Mutational analysis of an antibody Fv against a DUF2283 domain-containing protein

The target was a DUF2283 domain-containing protein from Bacillota.

Target sequence: MSARRRKLTLNYDKEHDVMYVSLGAPKPSYCDDDIEGVLIRRSLESNRLSGVTIMDFSRKTKEQLKRIIPFNLDISELYR

Starting Fv, numbered sequentially along each chain: VH: QVQLLESGGKLVKPGGSLRLSCAASGFDFDDYAMIWIRQAPGKGLEWISYINSNGSDIIYADSLMGRFTISRDNAKNSLYLQMNSLRTEDTAVYYCARLSPIRLNKNESDYFIIHWGQGTLVTVSS VL: DIVMTQSPLSLPVTPGEPASISCRSSQSLLDDDGDTYLEWYLQKPGQSPQLLIYLVSNRFSGVPDRFSGSGSGTDFTLKISRVEAEDAGVYYCMQDLEIKLTFGGGTKVEIK

The predicted pose of the binder on its target:
Amino acid sequence: MSARRRKLTLNYDKEHDVMYVSLGAPKPSYCDDDIEGVLIRRSLESNRLSGVTIMDFSRKTKEQLKRIIPFNLDISELYR
Amino acid sequence: QVQLLESGGKLVKPGGSLRLSCAASGFDFDDYAMIWIRQAPGKGLEWISYINSNGSDIIYADSLMGRFTISRDNAKNSLYLQMNSLRTEDTAVYYCARLSPIRLNKNESDYFIIHWGQGTLVTVSS
Amino acid sequence: DIVMTQSPLSLPVTPGEPASISCRSSQSLLDDDGDTYLEWYLQKPGQSPQLLIYLVSNRFSGVPDRFSGSGSGTDFTLKISRVEAEDAGVYYCMQDLEIKLTFGGGTKVEIK
């Protein structure tokens, strides 16, 4: 159970079309899975979700991202 | 504009069951986490339950002791609270609320309780 | 659970005078992301609560600048520099450091 819904940080690399989404304070993390170019990251210390890396972001649809992203995220925030 | 409208509150006897609904409009409902908060008459606010945008993560207050079930139907833009084994201390106005983003700076956002419905009164009395 | 304690419970105020409401948490609300997760809400008579202040001191959109929040760690204060009739209602502090949200007991501000 997550103790807190954590602050959302978005960084878009326009040159490579990659969206980095991070939850809470930065922590050492590993890639747990790669689902259709969405890399699921987890904290090494706690094994909790720490974010996602969305490859080829401009080619992903809202429906695709809603299906894949495994945490509470207002998908509309990604398109601001 | 964001609108949330609770319904289903009424008088029920102890031990009874009741289902509350919250109709959402003016936003893409399946993009947002939702919560239930209640307020006993003349008393303060108490968080009850949380459900994330697709329903995969659900959290309840310990005080409910497994008697309530939160759910959502994103096709109907509706949030629900099924209340079983009702007790007199469950008498309250029940609010649904949306966790809404506030942009803190160029690339950071966080979610806060901003949009509330008007509430629906549940009275549990013999 | 994080216990939130407010004082006073009731605060009668003459219009145009200042008001100050205290909130204390049973543990620090400072998160490791550097933010302190304390909000203030106002519930006017017959209405649902409305957000006034988020993260200790930030006024929510549309909230008049006569409202200010301050504090750190476990001790927080909401101040109204010049109370107006529309400010009547019950003020709640709330912590959202944890998903298990908790509210203070409320402070009823009455206009005399």

All structures and changes in binding described here were computed, not measured.

(1) In the presence of heavy-chain N54S and R103T and light-chain D33Q, predicted binding appeared greatly diminished relative to the starting design, which remained the current lead. The variant could not be placed reliably on the target. Light-chain Asp33 had formed a salt bridge with target Lys7, which neutral glutamine cannot do. Heavy-chain Arg103 had rested against target Arg80 despite their like charges, while Asn54 had made no lasting contact.

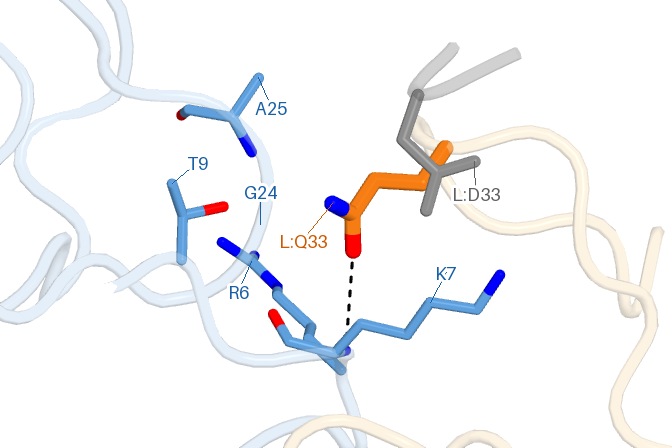
Light-chain D33Q near target Lys7, Gly24 and Ala25, with the old side chain in gray, the new in orange and target residues in blue. Here and below, any dashes link polar atoms that lie close in one sampled model; the text follows the consensus of the predictions, so the two can differ.

(2) With heavy-chain D31W and E108H and light-chain E98Q, the modelled interaction was far weaker than in the current lead. No dependable pose emerged. Heavy-chain Asp31 and Glu108 had paired with target Lys66 and Lys7, respectively, whereas light-chain Glu98 only grazed target Ala3. Removing acids that faced lysines was a plausible cause.

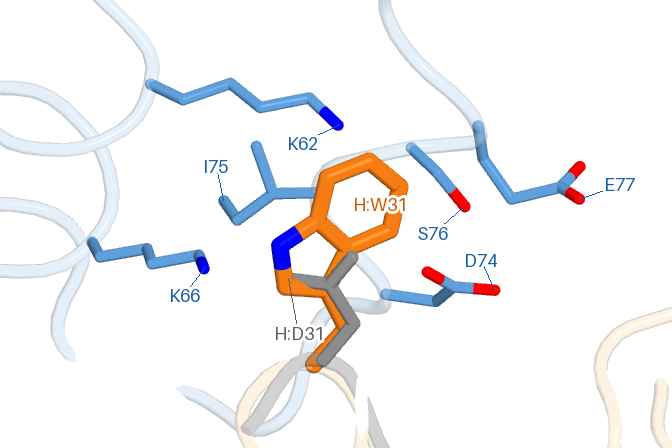
Heavy-chain D31W, overlaid on the earlier pose, near target Lys62, Lys66 and Asp74.

(3) Heavy-chain D31N, N107L and Y111G against the current lead gave a large predicted advantage to the lead. The binding mode became uncertain. Asn31 lacked the charge to pair with target Lys66, and Leu107 could not reproduce the side-chain hydrogen bond to target Asn11. Gly111 removed a ring that had packed on target Asp74 and hydrogen-bonded to its backbone.

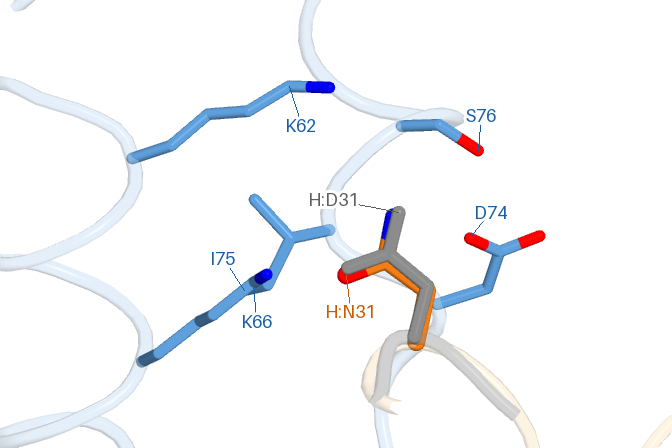
Heavy-chain D31N, overlaid on the earlier pose, near target Lys62, Lys66 and Asp74.

(4) Computationally, the binder carrying heavy-chain L99F and light-chain Y37L and L97F bound comparably to the current lead, which was retained. The pose shifted. Heavy-chain Phe99 packed on target Arg5, which light-chain Leu37 only brushed, while light-chain Phe97 packed on Arg4 and formed a backbone hydrogen bond with Arg5. Aromatic rings can lie favorably against arginine, but lost CDR-H3 packing on target Glu77 and Arg80 may have offset the gain.

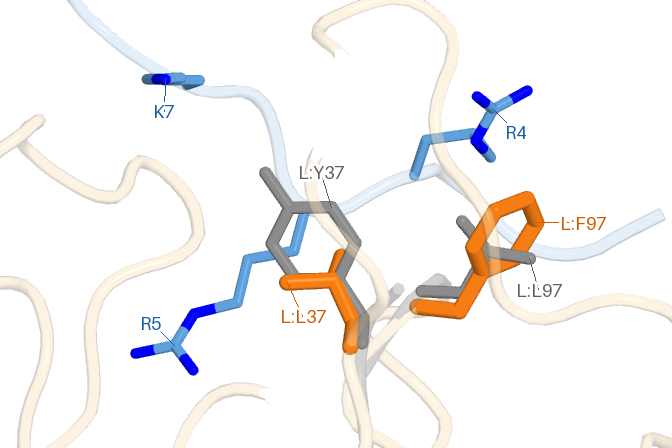
Light-chain L97F and Y37L near target Arg4, Arg5 and Lys7.

(5) Heavy-chain D28E, D30Q and D31I sharply weakened predicted binding. No convincing complex was obtained. In CDR-H1, Asp28 had lightly touched target Lys62, while Asp30 and Asp31 had both formed salt bridges with Lys66. Glu28 kept its charge, but neutralizing its neighbors probably left this basic helix poorly matched.

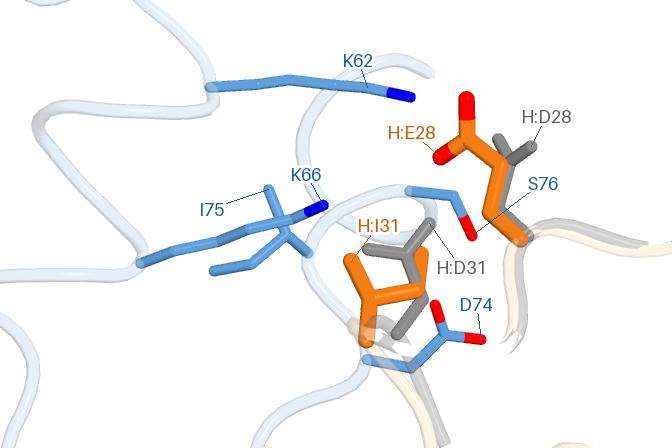
Heavy-chain D31I and D28E, overlaid on the earlier pose, near target Lys62 and Lys66.

(6) With heavy-chain Y50F and S53N and light-chain D33E present, computed binding appeared much reduced. The pose was again unresolved. Heavy-chain Tyr50 and Ser53 had only skimmed target Asn72, and light-chain Glu33 preserved the charge that had engaged Lys7. Side-chain length may have mattered, but the contacts offered no clear explanation.

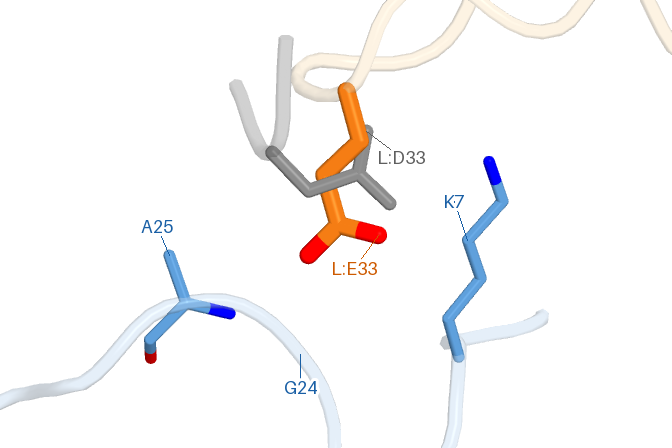
Light-chain D33E near target Lys7, Gly24 and Ala25.

(7) In the variant with heavy-chain L99I and R103Y and light-chain I99E, the predicted interaction was stronger, and this became the current lead. Heavy-chain Tyr103 packed on target Glu77 and Arg80, plausibly relieving the repulsion between arginines. Light-chain Glu99 exchanged a backbone hydrogen bond with target Ala3 for one with Arg4 and packed on Ser2, bringing an acid to the basic N-terminus. Heavy-chain position 99 still had no stable contact. Elsewhere on that chain, Tyr50 and Ile59 gained packing on target Arg4, although Glu108 lost its salt bridge to Lys7.

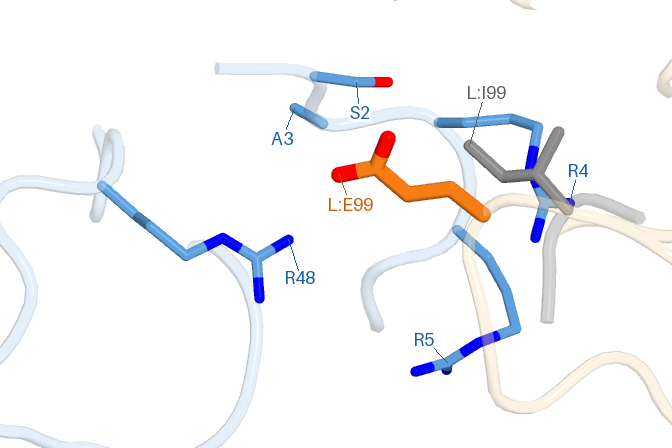
Light-chain I99E near target Ser2, Ala3, Arg4 and Arg5.

(8) Comparing heavy-chain P101D with light-chain Y37Q and L97V against the current lead, the prediction strongly favored the lead. The variant found no well-defined pose. Heavy-chain Pro101 had lain at the edge of target Glu77, where aspartate could introduce repulsion and loosen the loop. Light-chain Tyr37 had packed on target Arg5 and Leu97 had grazed it, and both replacements offered less nonpolar surface.

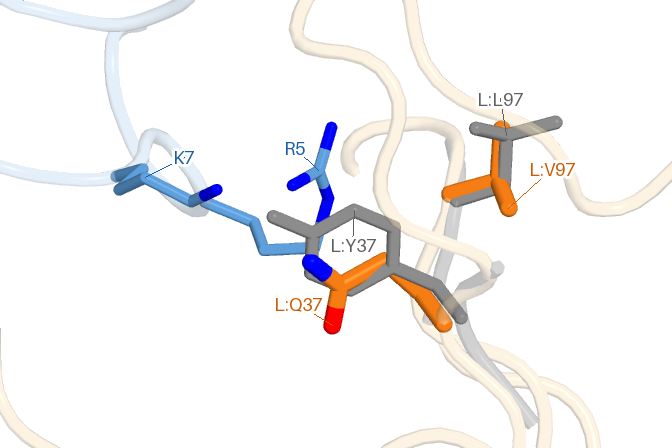
Light-chain Y37Q and L97V, overlaid on the earlier pose, near target Arg5 and Lys7.

(9) In the model, the binder carrying heavy-chain D30T, D57P and N107Y bound less favorably than the current lead. Thr30 reduced the salt bridge with target Lys66 to a hydrogen bond, although heavy-chain Asp28 now paired with that lysine. Pro57 packed on target Ala3 in place of hydrogen bonding and packing with Ser2, while Tyr107 kept the backbone hydrogen bond to Leu10. Light-chain contacts with target Arg5 also lapsed, so the cost may have been distributed.

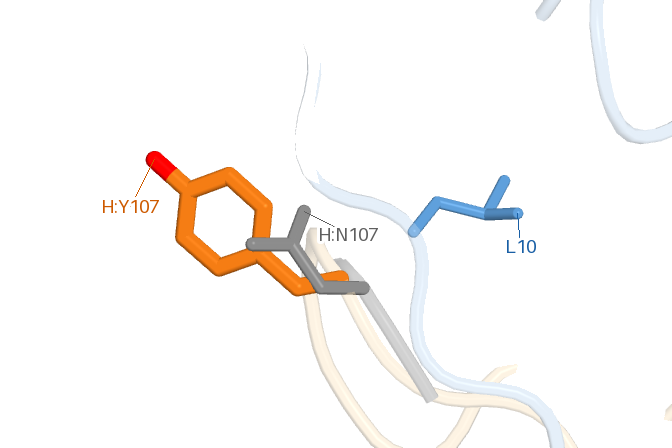
Heavy-chain N107Y beside target Leu10.

(10) Heavy-chain S109V and Y111P with light-chain E99I greatly weakened computed binding. No pose could be trusted. Heavy-chain Ser109 and Tyr111 had both hydrogen-bonded to target Glu77, which neither new side chain could do. Proline may also have distorted CDR-H3 near the backbone pairing between residue 109 and target Leu8. The light-chain reversion removed the glutamate lying against target Ser2 and Arg4.

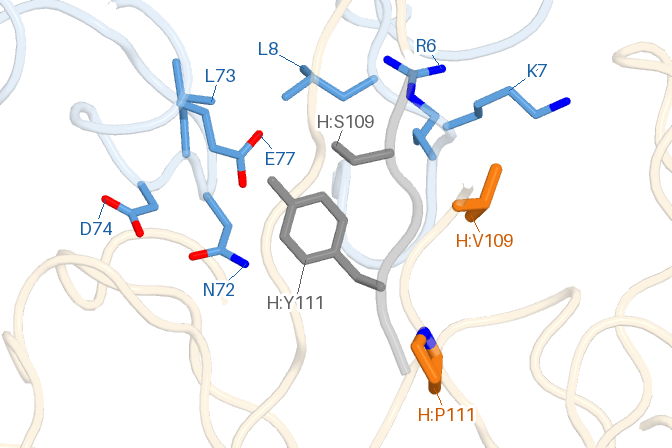
Heavy-chain Y111P and S109V, overlaid on the earlier pose, near target Leu8, Asp74 and Glu77.

(11) In the presence of heavy-chain Y103H, S109I and Y111W, predicted binding appeared enhanced, and all were carried into the current lead. His103 kept the packing on target Glu77 and Arg80 and added a hydrogen bond to Glu77, a bond that positions 109 and 111 gave up. Ile109 preserved the backbone pairing with target Leu8 and packed on Leu10 and Glu77. Trp111 packed on target Leu73 and hydrogen-bonded to Arg5 and Arg6, and heavy-chain Glu108 regained its salt bridge to Lys7. Added nonpolar packing probably helped. Since isoleucine was accommodated, loss of the serine hydroxyl alone was unlikely to explain variant 10.

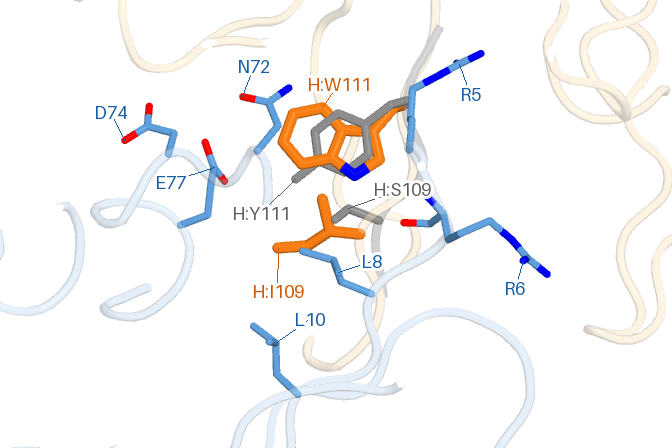
Heavy-chain Y111W and S109I near target Arg5, Arg6, Leu8, Leu10 and Glu77.

(12) With heavy-chain N107I, D110R and F112P, the modelled interaction was much weaker than in the current lead. Its geometry could not be established. Asn107 had hydrogen-bonded to the backbone of target Leu10, Asp110 had packed on Lys7, and Phe112 had just reached Arg5. Arg110 would set a positive charge beside that lysine, and Pro112 might have bent the loop out of register.

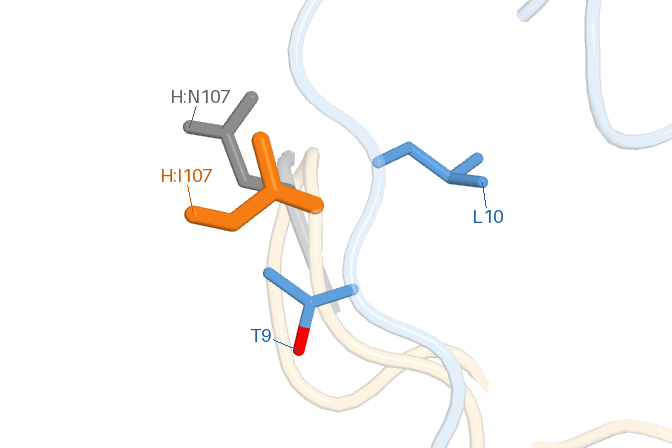
Heavy-chain N107I near target Thr9 and Leu10.

(13) Heavy-chain A33G, D57S and D110P against the current lead gave the lead a wide predicted advantage. Ser57 lost the hydrogen bond and packing with target Ser2 and only brushed Ala3. However, Gly33 still grazed target Asn72, Pro110 still packed on Lys7, and CDR-H2 gained hydrogen bonds to Asn72. These modest changes did not account for so large a decline, although removing acids near a basic segment may have contributed.

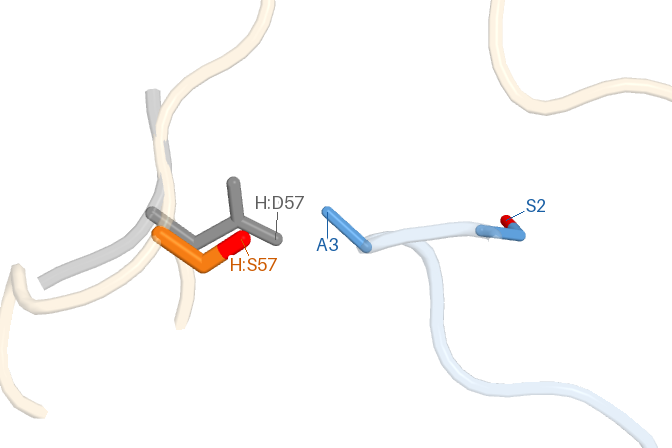
Heavy-chain D57S near target Ser2 and Ala3.

(14) Computationally, the binder carrying heavy-chain Y32R and N107S and light-chain L101Q bound more favorably, and it replaced the current lead. Heavy-chain Tyr32 had hydrogen-bonded to target Asp74, whereas Arg32 formed salt bridges with Asp74 and Glu77 and a hydrogen bond with Ser76. Heavy-chain Ser107 retained the backbone pairing with target Leu10 but lost the side-chain bond, and light-chain position 101 stayed out of steady contact. Matching the acidic patch was the likeliest source of the gain, although Y32R was not tested alone.

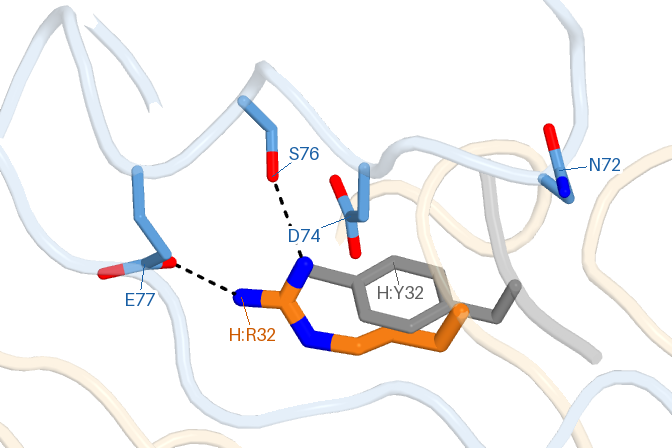
Heavy-chain Y32R near target Asp74, Ser76 and Glu77.

(15) Heavy-chain D57V, S107W and D110E weakened predicted binding, and the current lead was kept. Val57, like the aspartate before it, made only marginal contact, and Trp107 maintained the backbone bond to target Leu10 without adding packing. Glu110 gained a salt bridge with target Lys7, but heavy-chain Trp111 lost its packing on Glu77 and Asp31 approached the like-charged Asp74. These changes may have outweighed the new ion pair.

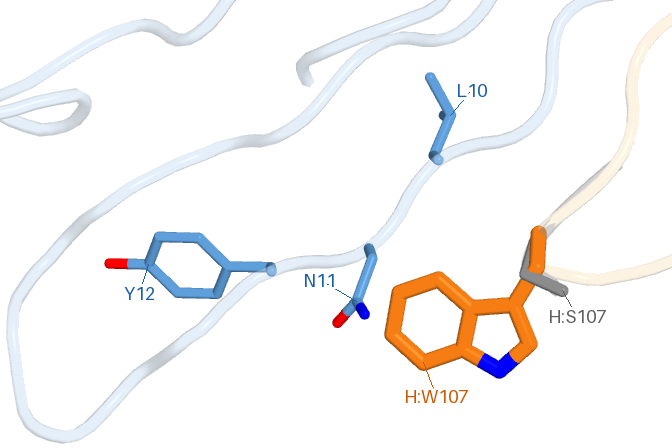
Heavy-chain S107W near target Leu10, Asn11 and Tyr12.

Variant 14 was the best design overall, with predicted binding far better than at the start and an interface modelled with moderate confidence. It carried heavy-chain Y32R, L99I, R103H, N107S, S109I and Y111W, and light-chain I99E and L101Q.

Final sequence: VH: QVQLLESGGKLVKPGGSLRLSCAASGFDFDDRAMIWIRQAPGKGLEWISYINSNGSDIIYADSLMGRFTISRDNAKNSLYLQMNSLRTEDTAVYYCARISPIHLNKSEIDWFIIHWGQGTLVTVSS VL: DIVMTQSPLSLPVTPGEPASISCRSSQSLLDDDGDTYLEWYLQKPGQSPQLLIYLVSNRFSGVPDRFSGSGSGTDFTLKISRVEAEDAGVYYCMQDLEEKQTFGGGTKVEIK

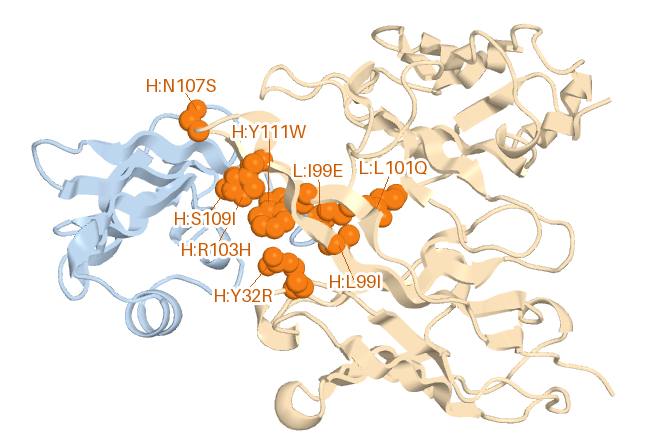
The final complex, with the target in pale blue, the binder in pale orange and side chains that differ from the start as orange spheres.

Because mutations were always combined, preferences at individual positions remained inferences. The predictions favored local charge matching, with heavy-chain Asp28, Asp30 and Asp31 facing target Lys62 and Lys66, and Arg32 facing Asp74 and Glu77. Target Lys7 was best surrounded by the acids at heavy-chain 108 and 110 and light-chain 33 and 35. At the target's N-terminus, light-chain Tyr37 and Glu99 suited Arg4.

The predictions also favored a CDR-H3 whose backbone paired with the target strand at Leu8 and Leu10. This went with a small polar residue at 107, nonpolar isoleucine at 109, a large aromatic at 111 packing on target Arg5, Leu8, Asp74 and Glu77, and a hydrogen-bond donor at 103 for Glu77. They disfavored combinations that removed acids facing the lysines, replaced heavy-chain Asp57, introduced proline at heavy-chain 110 to 112, or placed bulky hydrophobic residues at 107.